# A helical minibinder against a gammaproteobacterial orphan protein

The target was an orphan protein from Gammaproteobacteria, or possibly one domain of it.

Target sequence: MNASQPLPDHQKLTVTYRVEPGCLGPQGIDYVDAFCAFAQEQVVDLDADFIHWNIIPRSNKTLAEMEYRVAKKQLTHDKADKYLQVFGKSLDEFEDHIMGESVALIERFFNR

Starting binder, 67 residues: SPELEELAKLIMKYLKELLKKLQKKKRKSNKEKIAIIIIESIIEAYEKKPDPKEVAEDYFGFMRFIN

In silico complex, binder last:
Amino acid sequence: MNASQPLPDHQKLTVTYRVEPGCLGPQGIDYVDAFCAFAQEQVVDLDADFIHWNIIPRSNKTLAEMEYRVAKKQLTHDKADKYLQVFGKSLDEFEDHIMGESVALIERFFNR
Amino acid sequence: SPELEELAKLIMKYLKELLKKLQKKKRKSNKEKIAIIIIESIIEAYEKKPDPKEVAEDYFGFMRFIN
Repeated sequence: MNASQPLPDHQKLTVTYRVEPGCLGPQGIDYVDAFCAFAQEQVVDLDADFIHWNIIPRSNKTLAEMEYRVAKKQLTHDKADKYLQVFGKSLDEFEDHIMGESVALIERFFNR
Repeated sequence: SPELEELAKLIMKYLKELLKKLQKKKRKSNKEKIAIIIIESIIEAYEKKPDPKEVAEDYFGFMRFIN
């Protein structure tokens, strides 16, 4: 008997993190696709019981760096915070952690 | 289309009734808590910018969520 289980995929929070190419340096456009694939592999298990990660290049500055969806419905910041609170997280702490992880991932990518 | 507008109205009525029912429960599962979040998002988006096609698509996503 399972005491607890990951959510079914369709119930998970999809977190889209869009990587600005300039964050990878002056030649960032040349690396951003490879970096996103690397980062995607590195975070696949992070909070995976309720989060589905989608790490992609930021193709347009009008797109937010962070986007949250559940059941294909885009959530406002307030609703994303409420979703994360179901699992004992706050959105502000979550985003601060992501920023720290992104710096570490960039360093690992270029030192790999 | 008049038919899509009528469907959107029926969907909104159902979602508002379901939201009230879920909000009254003293104890809620994680799925029920997430359902409230989705329903609130759908209602708020429609009230800000009514779009019957969007409501129908949102409802389909919600029904997949609960099934």

The target's site combined helical residues H10, Q11, K79, K82, Y83, V86 and F87 with loop residues L7, V70, A71, K72, K73 and L75. The binder faced it with its second and third helices. All structures and binding verdicts here were computed, not measured. Each round made replacements in the parent, the best binder up to that point, and was judged against it.

Round 1. E40I/I42L changed binder residues lying against target K79 and K73, respectively. The variant was dropped, with far weaker predicted binding. It could not be placed reliably on the target, so contacts offered no explanation and neither replacement could be singled out.

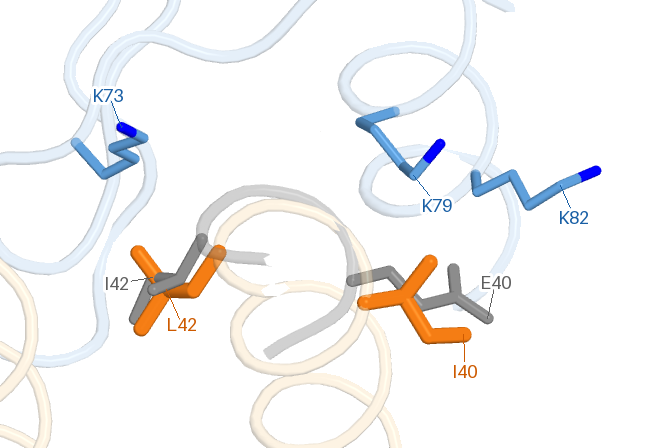
E40I/I42L with target K73, K79 and K82, showing old side chains in gray, new ones in orange and target residues in blue. Each close-up shows one of several predicted models, with close polar atoms joined by dashes; a bond that most other predictions lack is treated as absent in the text.

Round 2. I38V/S41W altered the binder's contacts with target V70 and K73. With these introduced, binding was predicted to weaken greatly. No dependable complex emerged. Tryptophan may have overfilled a serine-sized space, or valine may have covered V70 less well.

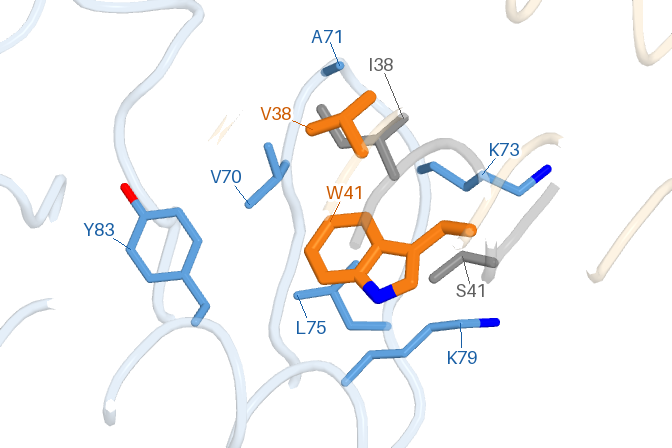
I38V/S41W with target V70, K73, L75 and K79.

Round 3. In N30V/R64H, the old asparagine touched target V86 and the arginine sat near target K72. This binder outperformed the parent in predicted binding and took its place. V30 reached F87 as well as V86, while H64 only grazed target H10. Better nonpolar contact, relief of repulsion between positive charges, or both could account for the gain.

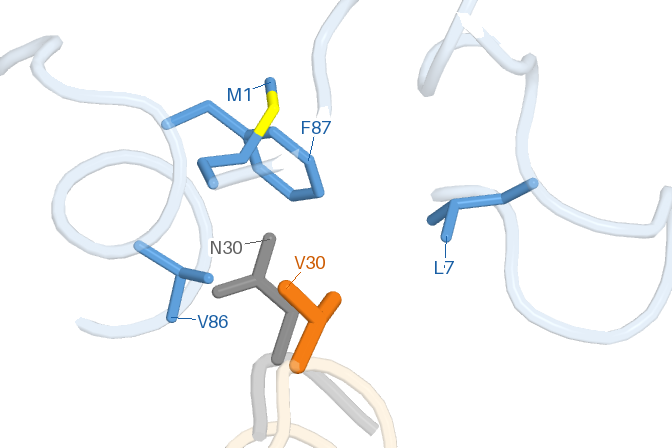
N30V with target V86 and F87.

Round 4. E44D/D58E exchanged acids that formed salt bridges with target K79 and K73. The modelled interaction was essentially unaffected, and the parent stayed. Both bridges survived, suggesting some latitude in side-chain length, although binder E40 lost touch with K79 and E54 lost its bridge to K73.

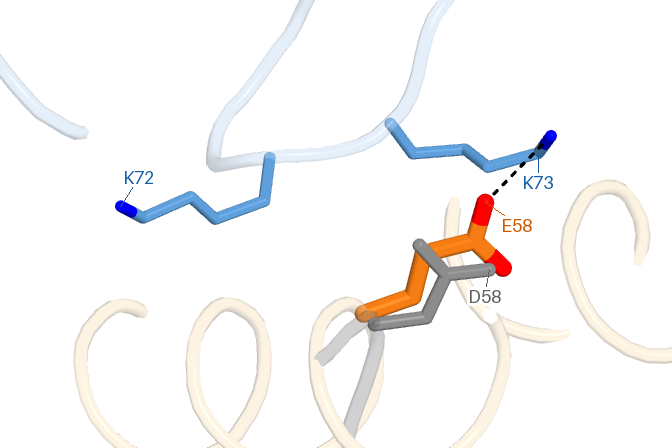
D58E with target K72 and K73.

Round 5. E44P/F65Y replaced the acid paired with target K79 and a phenylalanine that touched target Q11 and A71 and made a backbone hydrogen bond to H10. The variant was set aside as a far poorer predicted binder. P44 made no lasting contact, and Y65 shifted to target P8 and H10 without the hydrogen bond. Binder I34 gained contacts with L7, Q11 and F87, but E40 lost a bridge to K82. Proline may have distorted the second helix.

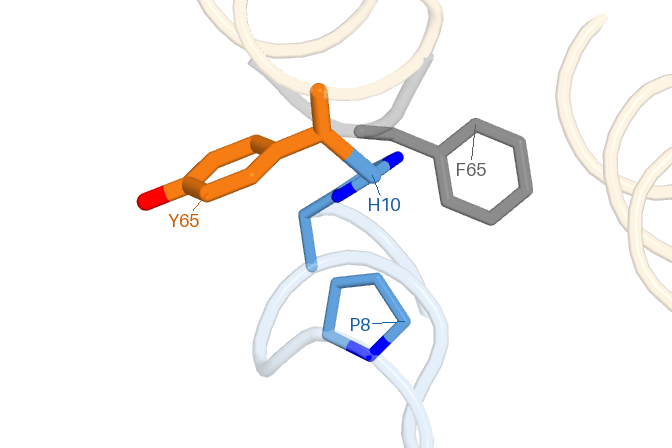
F65Y with target P8 and H10, the old binder laid onto the new pose.

Round 6. In L10K/K33Q/A45S/I66L, binder K33 lay against target V86, A45 brushed K73, and L10 and I66 had no persistent target contact. With all four introduced, predicted binding improved, giving a new parent. Q33 kept the V86 contact, S45 hydrogen-bonded to K73, and K10 and L66 remained disengaged. The new bond was a plausible contributor, though it was not tested alone.

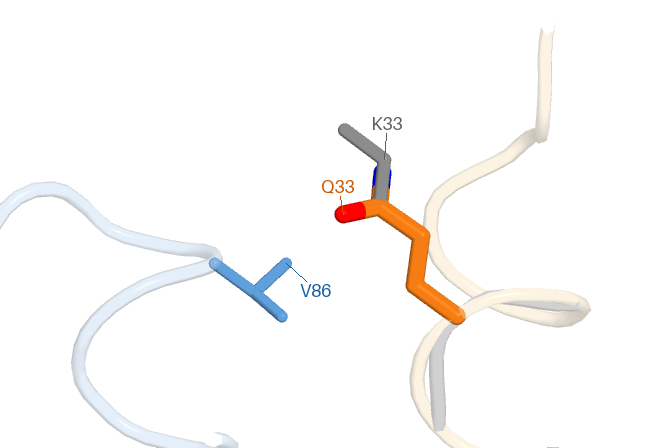
K33Q with target V86.

Round 7. K31Q/I42A changed binder residues resting against target Q11 and K73. This binder roughly matched the parent in predicted binding and was not adopted. Q31 and the F65 backbone hydrogen-bonded to Q11, I34 gained contact with F87, and A42 still touched K73. Position 42 apparently did not need bulk, unless those gains masked a cost.

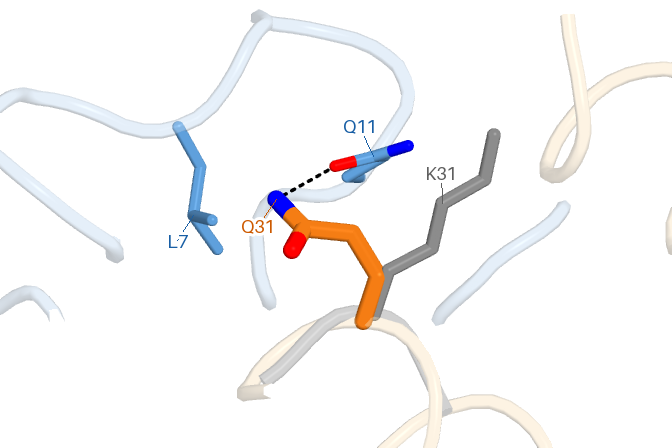
K31Q with target L7 and Q11.

Round 8. Q33H/E40R/S41A/E54Y involved Q33 beside target V86, E40 touching K79 and bridging to K82, S41 against K73, and E54 bridging to K73. The computed interaction suffered badly. H33 and A41 kept their contacts, but Y54 disengaged and R40 brought positive charge close to K79. Removing two acids and adding a base probably suited this lysine-rich surface poorly.

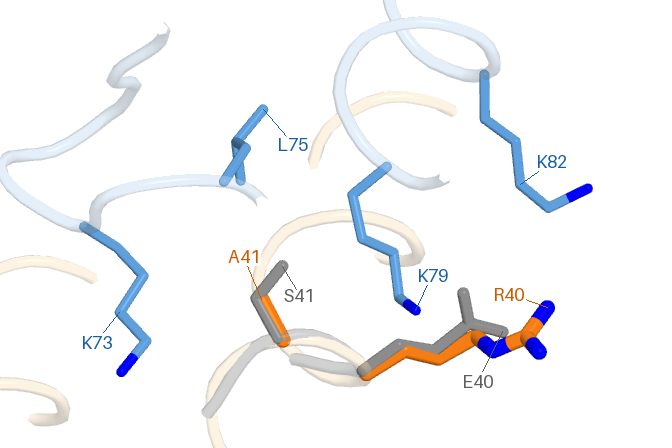
E40R/S41A with target K73, K79 and K82.

Round 9. E44T/E54D replaced the binder's salt-bridge partners for target K79 and K73. The variant was dropped for weaker predicted binding. T44 hardly reached K79, and the shorter D54 made no stable contact. Losing both bridges together may have mattered, since the E54 bridge had disappeared in round 4 without evident cost.

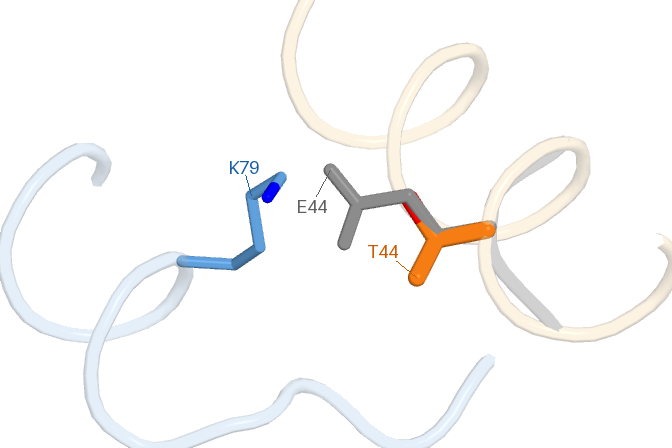
E44T with target K79.

Round 10. E44W/S45Q changed the acid bridging to target K79 and the serine hydrogen-bonded to K73. Once these were introduced, binding was predicted to weaken. W44 lay against target T76, Q45 only skimmed K73, and binder K31 lost contact with Q11. The new aromatic contact apparently did not repay the lost polar ones.

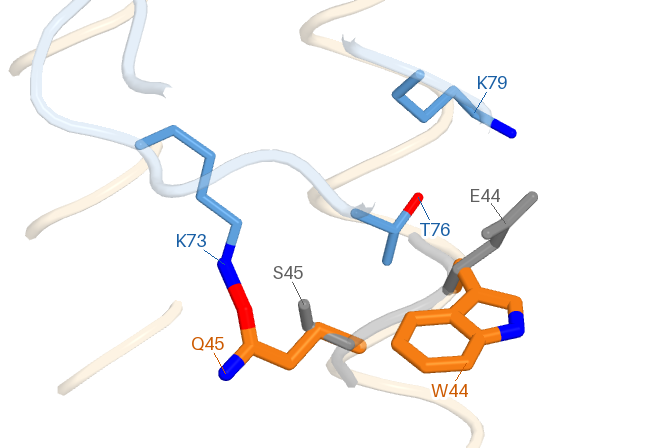
E44W/S45Q with target K73, T76 and K79.

Round 11. I37N/I38F/E40V/E54W altered I37, nestled among target L75, K79, K82 and Y83, along with I38 against V70 and the acids bridging to K82 and K73. This binder fell far short of the parent in predicted binding. Its placement was too uncertain to read contacts. A polar group in the largely nonpolar seat of I37 was one possible cause among several.

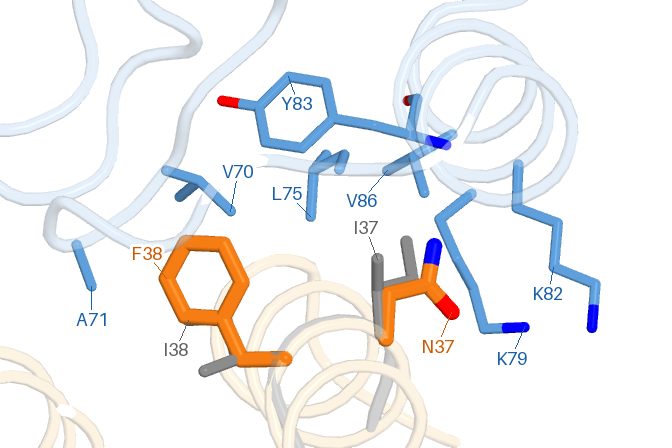
I37N/I38F with target V70, L75, K79 and Y83, the variant laid onto the earlier design's pose.

Round 12. E44P/G61Y replaced the partner of target K79 and a glycine that just brushed target A71. The predicted interaction suffered severely. P44 again lost contact, although Y61 lay against A71 and K72 and binder E40 formed a bridge to K79. The proline shared with round 5 pointed to helix disruption, but a cost from tyrosine could not be excluded.

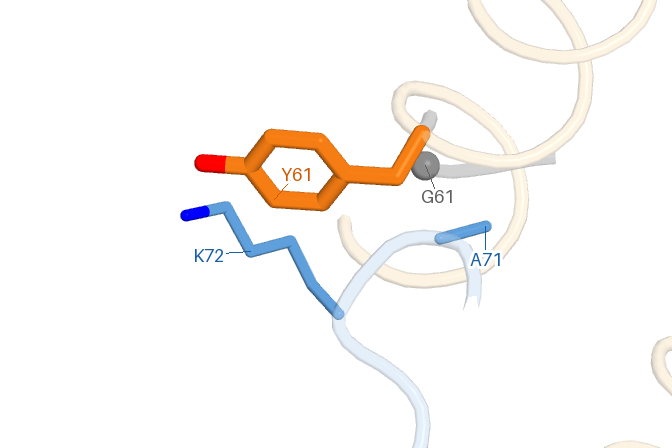
G61Y with target A71 and K72.

Round 13. Y59F/G61N changed a binder tyrosine with no regular target contact and the same glycine near A71. The variant was kept as the new parent, with better predicted binding. N61 settled against target K72, while F59 made no steady contact. A modest polar side chain may have suited the target loop, though F59 could have helped through the binder's own fold.

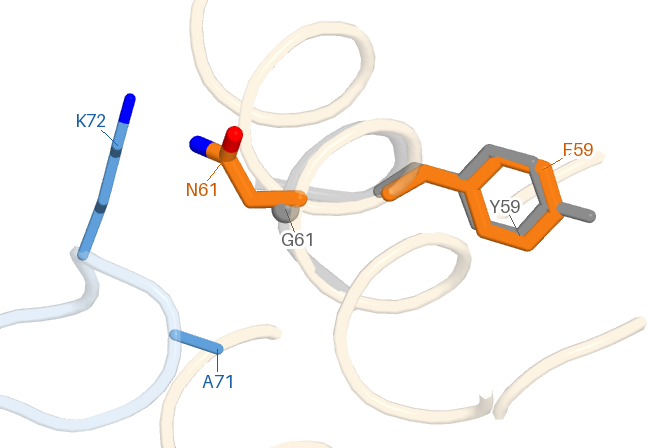
Y59F/G61N with target A71 and K72.

Round 14. In I34F/I37Y/I42L/N67P, I34 touched target Y83, I37 sat among L75, K79, K82 and Y83, I42 met K73, and N67 grazed H10. With these introduced, predicted binding fell sharply. No credible docked arrangement resulted. Two added rings may have crowded the region around Y83, although I42L had also featured in the loss in round 1.

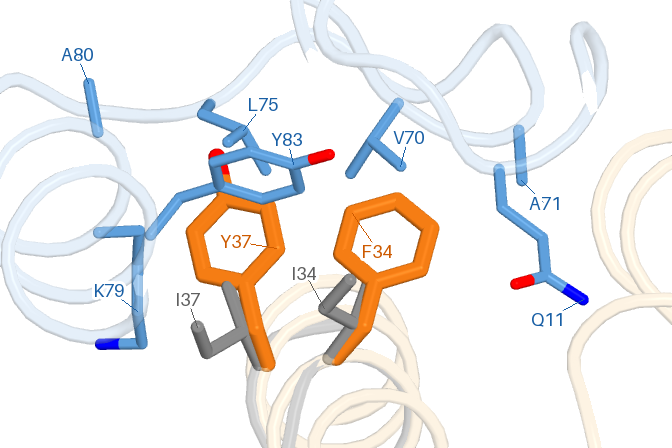
I34F/I37Y with target L75, K79 and Y83, the variant laid onto the earlier design's pose.

Round 15. V30E/I37M replaced the valine against target V86 and F87 and the isoleucine spanning L75, K79, K82 and Y83. This binder greatly underperformed the parent in predicted binding. E30 kept the same neighbors, M37 lost L75 and K79, and binder E40 switched its bridge from K82 to K79. Charge against a nonpolar patch and a poorer fit from flexible methionine were both plausible causes.

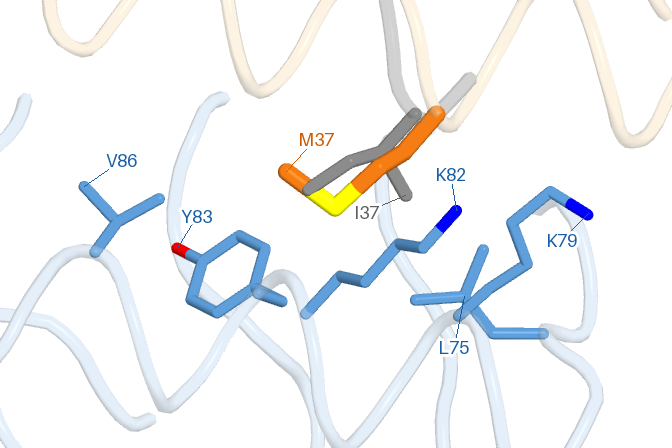
I37M with target L75, K79, K82 and Y83.

Round 16. E40A/N67G removed an acid touching target K79 and bridging to K82, and a terminal side chain that brushed H10. The modelled interaction was about unchanged, and the parent was retained. A40 still touched K79, while G67 made no consistent contact. The K82 bridge therefore seemed dispensable, and its loss alone was unlikely to explain the earlier setbacks involving position 40.

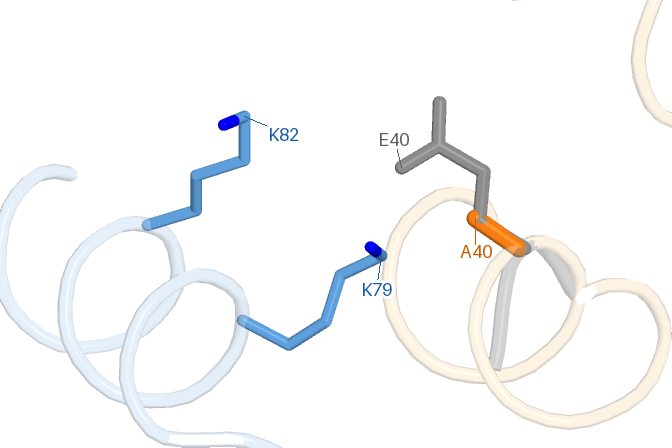
E40A with target K79 and K82.

Round 17. I37V/E44Q changed the isoleucine among target L75, K79, K82 and Y83 and the acid paired with K79. The variant brought no clear predicted gain or loss and was not carried forward. V37, also branched at its beta carbon, preserved the isoleucine's contacts. Q44 hydrogen-bonded to target T76, while binder E40 bridged to K79, perhaps compensating for the missing charge.

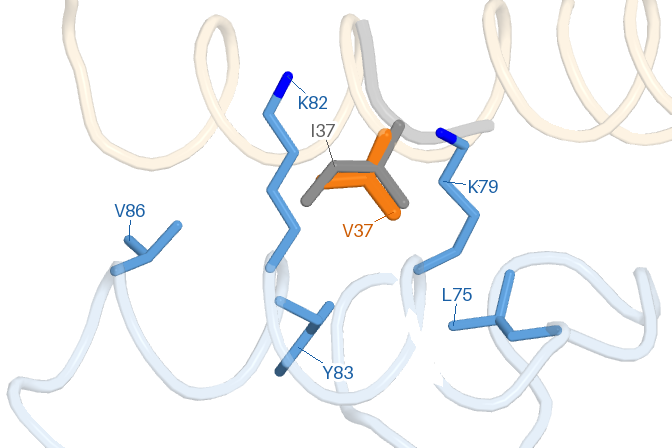
I37V with target L75, K79, K82 and Y83.

The best design overall came from round 13 and carried L10K/N30V/K33Q/A45S/Y59F/G61N/R64H/I66L. Its interface was modelled with confidence, and it was predicted to bind far better than the starting binder.

Final binder: SPELEELAKKIMKYLKELLKKLQKKKRKSVKEQIAIIIIESIIESYEKKPDPKEVAEDFFNFMHFLN

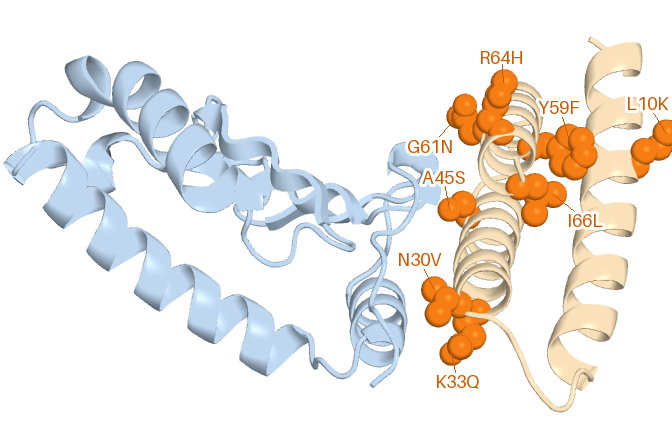
The whole final complex, with the target pale blue, the binder pale orange and side chains differing from the start as orange spheres.

For this target, the predictions favored a nonpolar strip on the binder's second helix: V30 against target V86 and F87, I34 against Y83, I38 against V70, and isoleucine or valine at 37 among L75, K79, K82 and Y83. Beside it, they favored acidic and small polar partners for the target's lysines: E54, D58 and S45 for K73, an acid at 44 or 40 for K79, and N61 for K72. Binder K31 and F65 held the edge at target Q11 and H10. Alanine appeared acceptable at 40 or 42.

The predictions disfavored variants with positive charge facing the lysines, an acid at 30, proline at 44, leucine at 42, aromatic rings at 34, 37, 38 or 41, or several polar contacts lost at once. Because replacements always came in groups, each of these preferences remained an inference.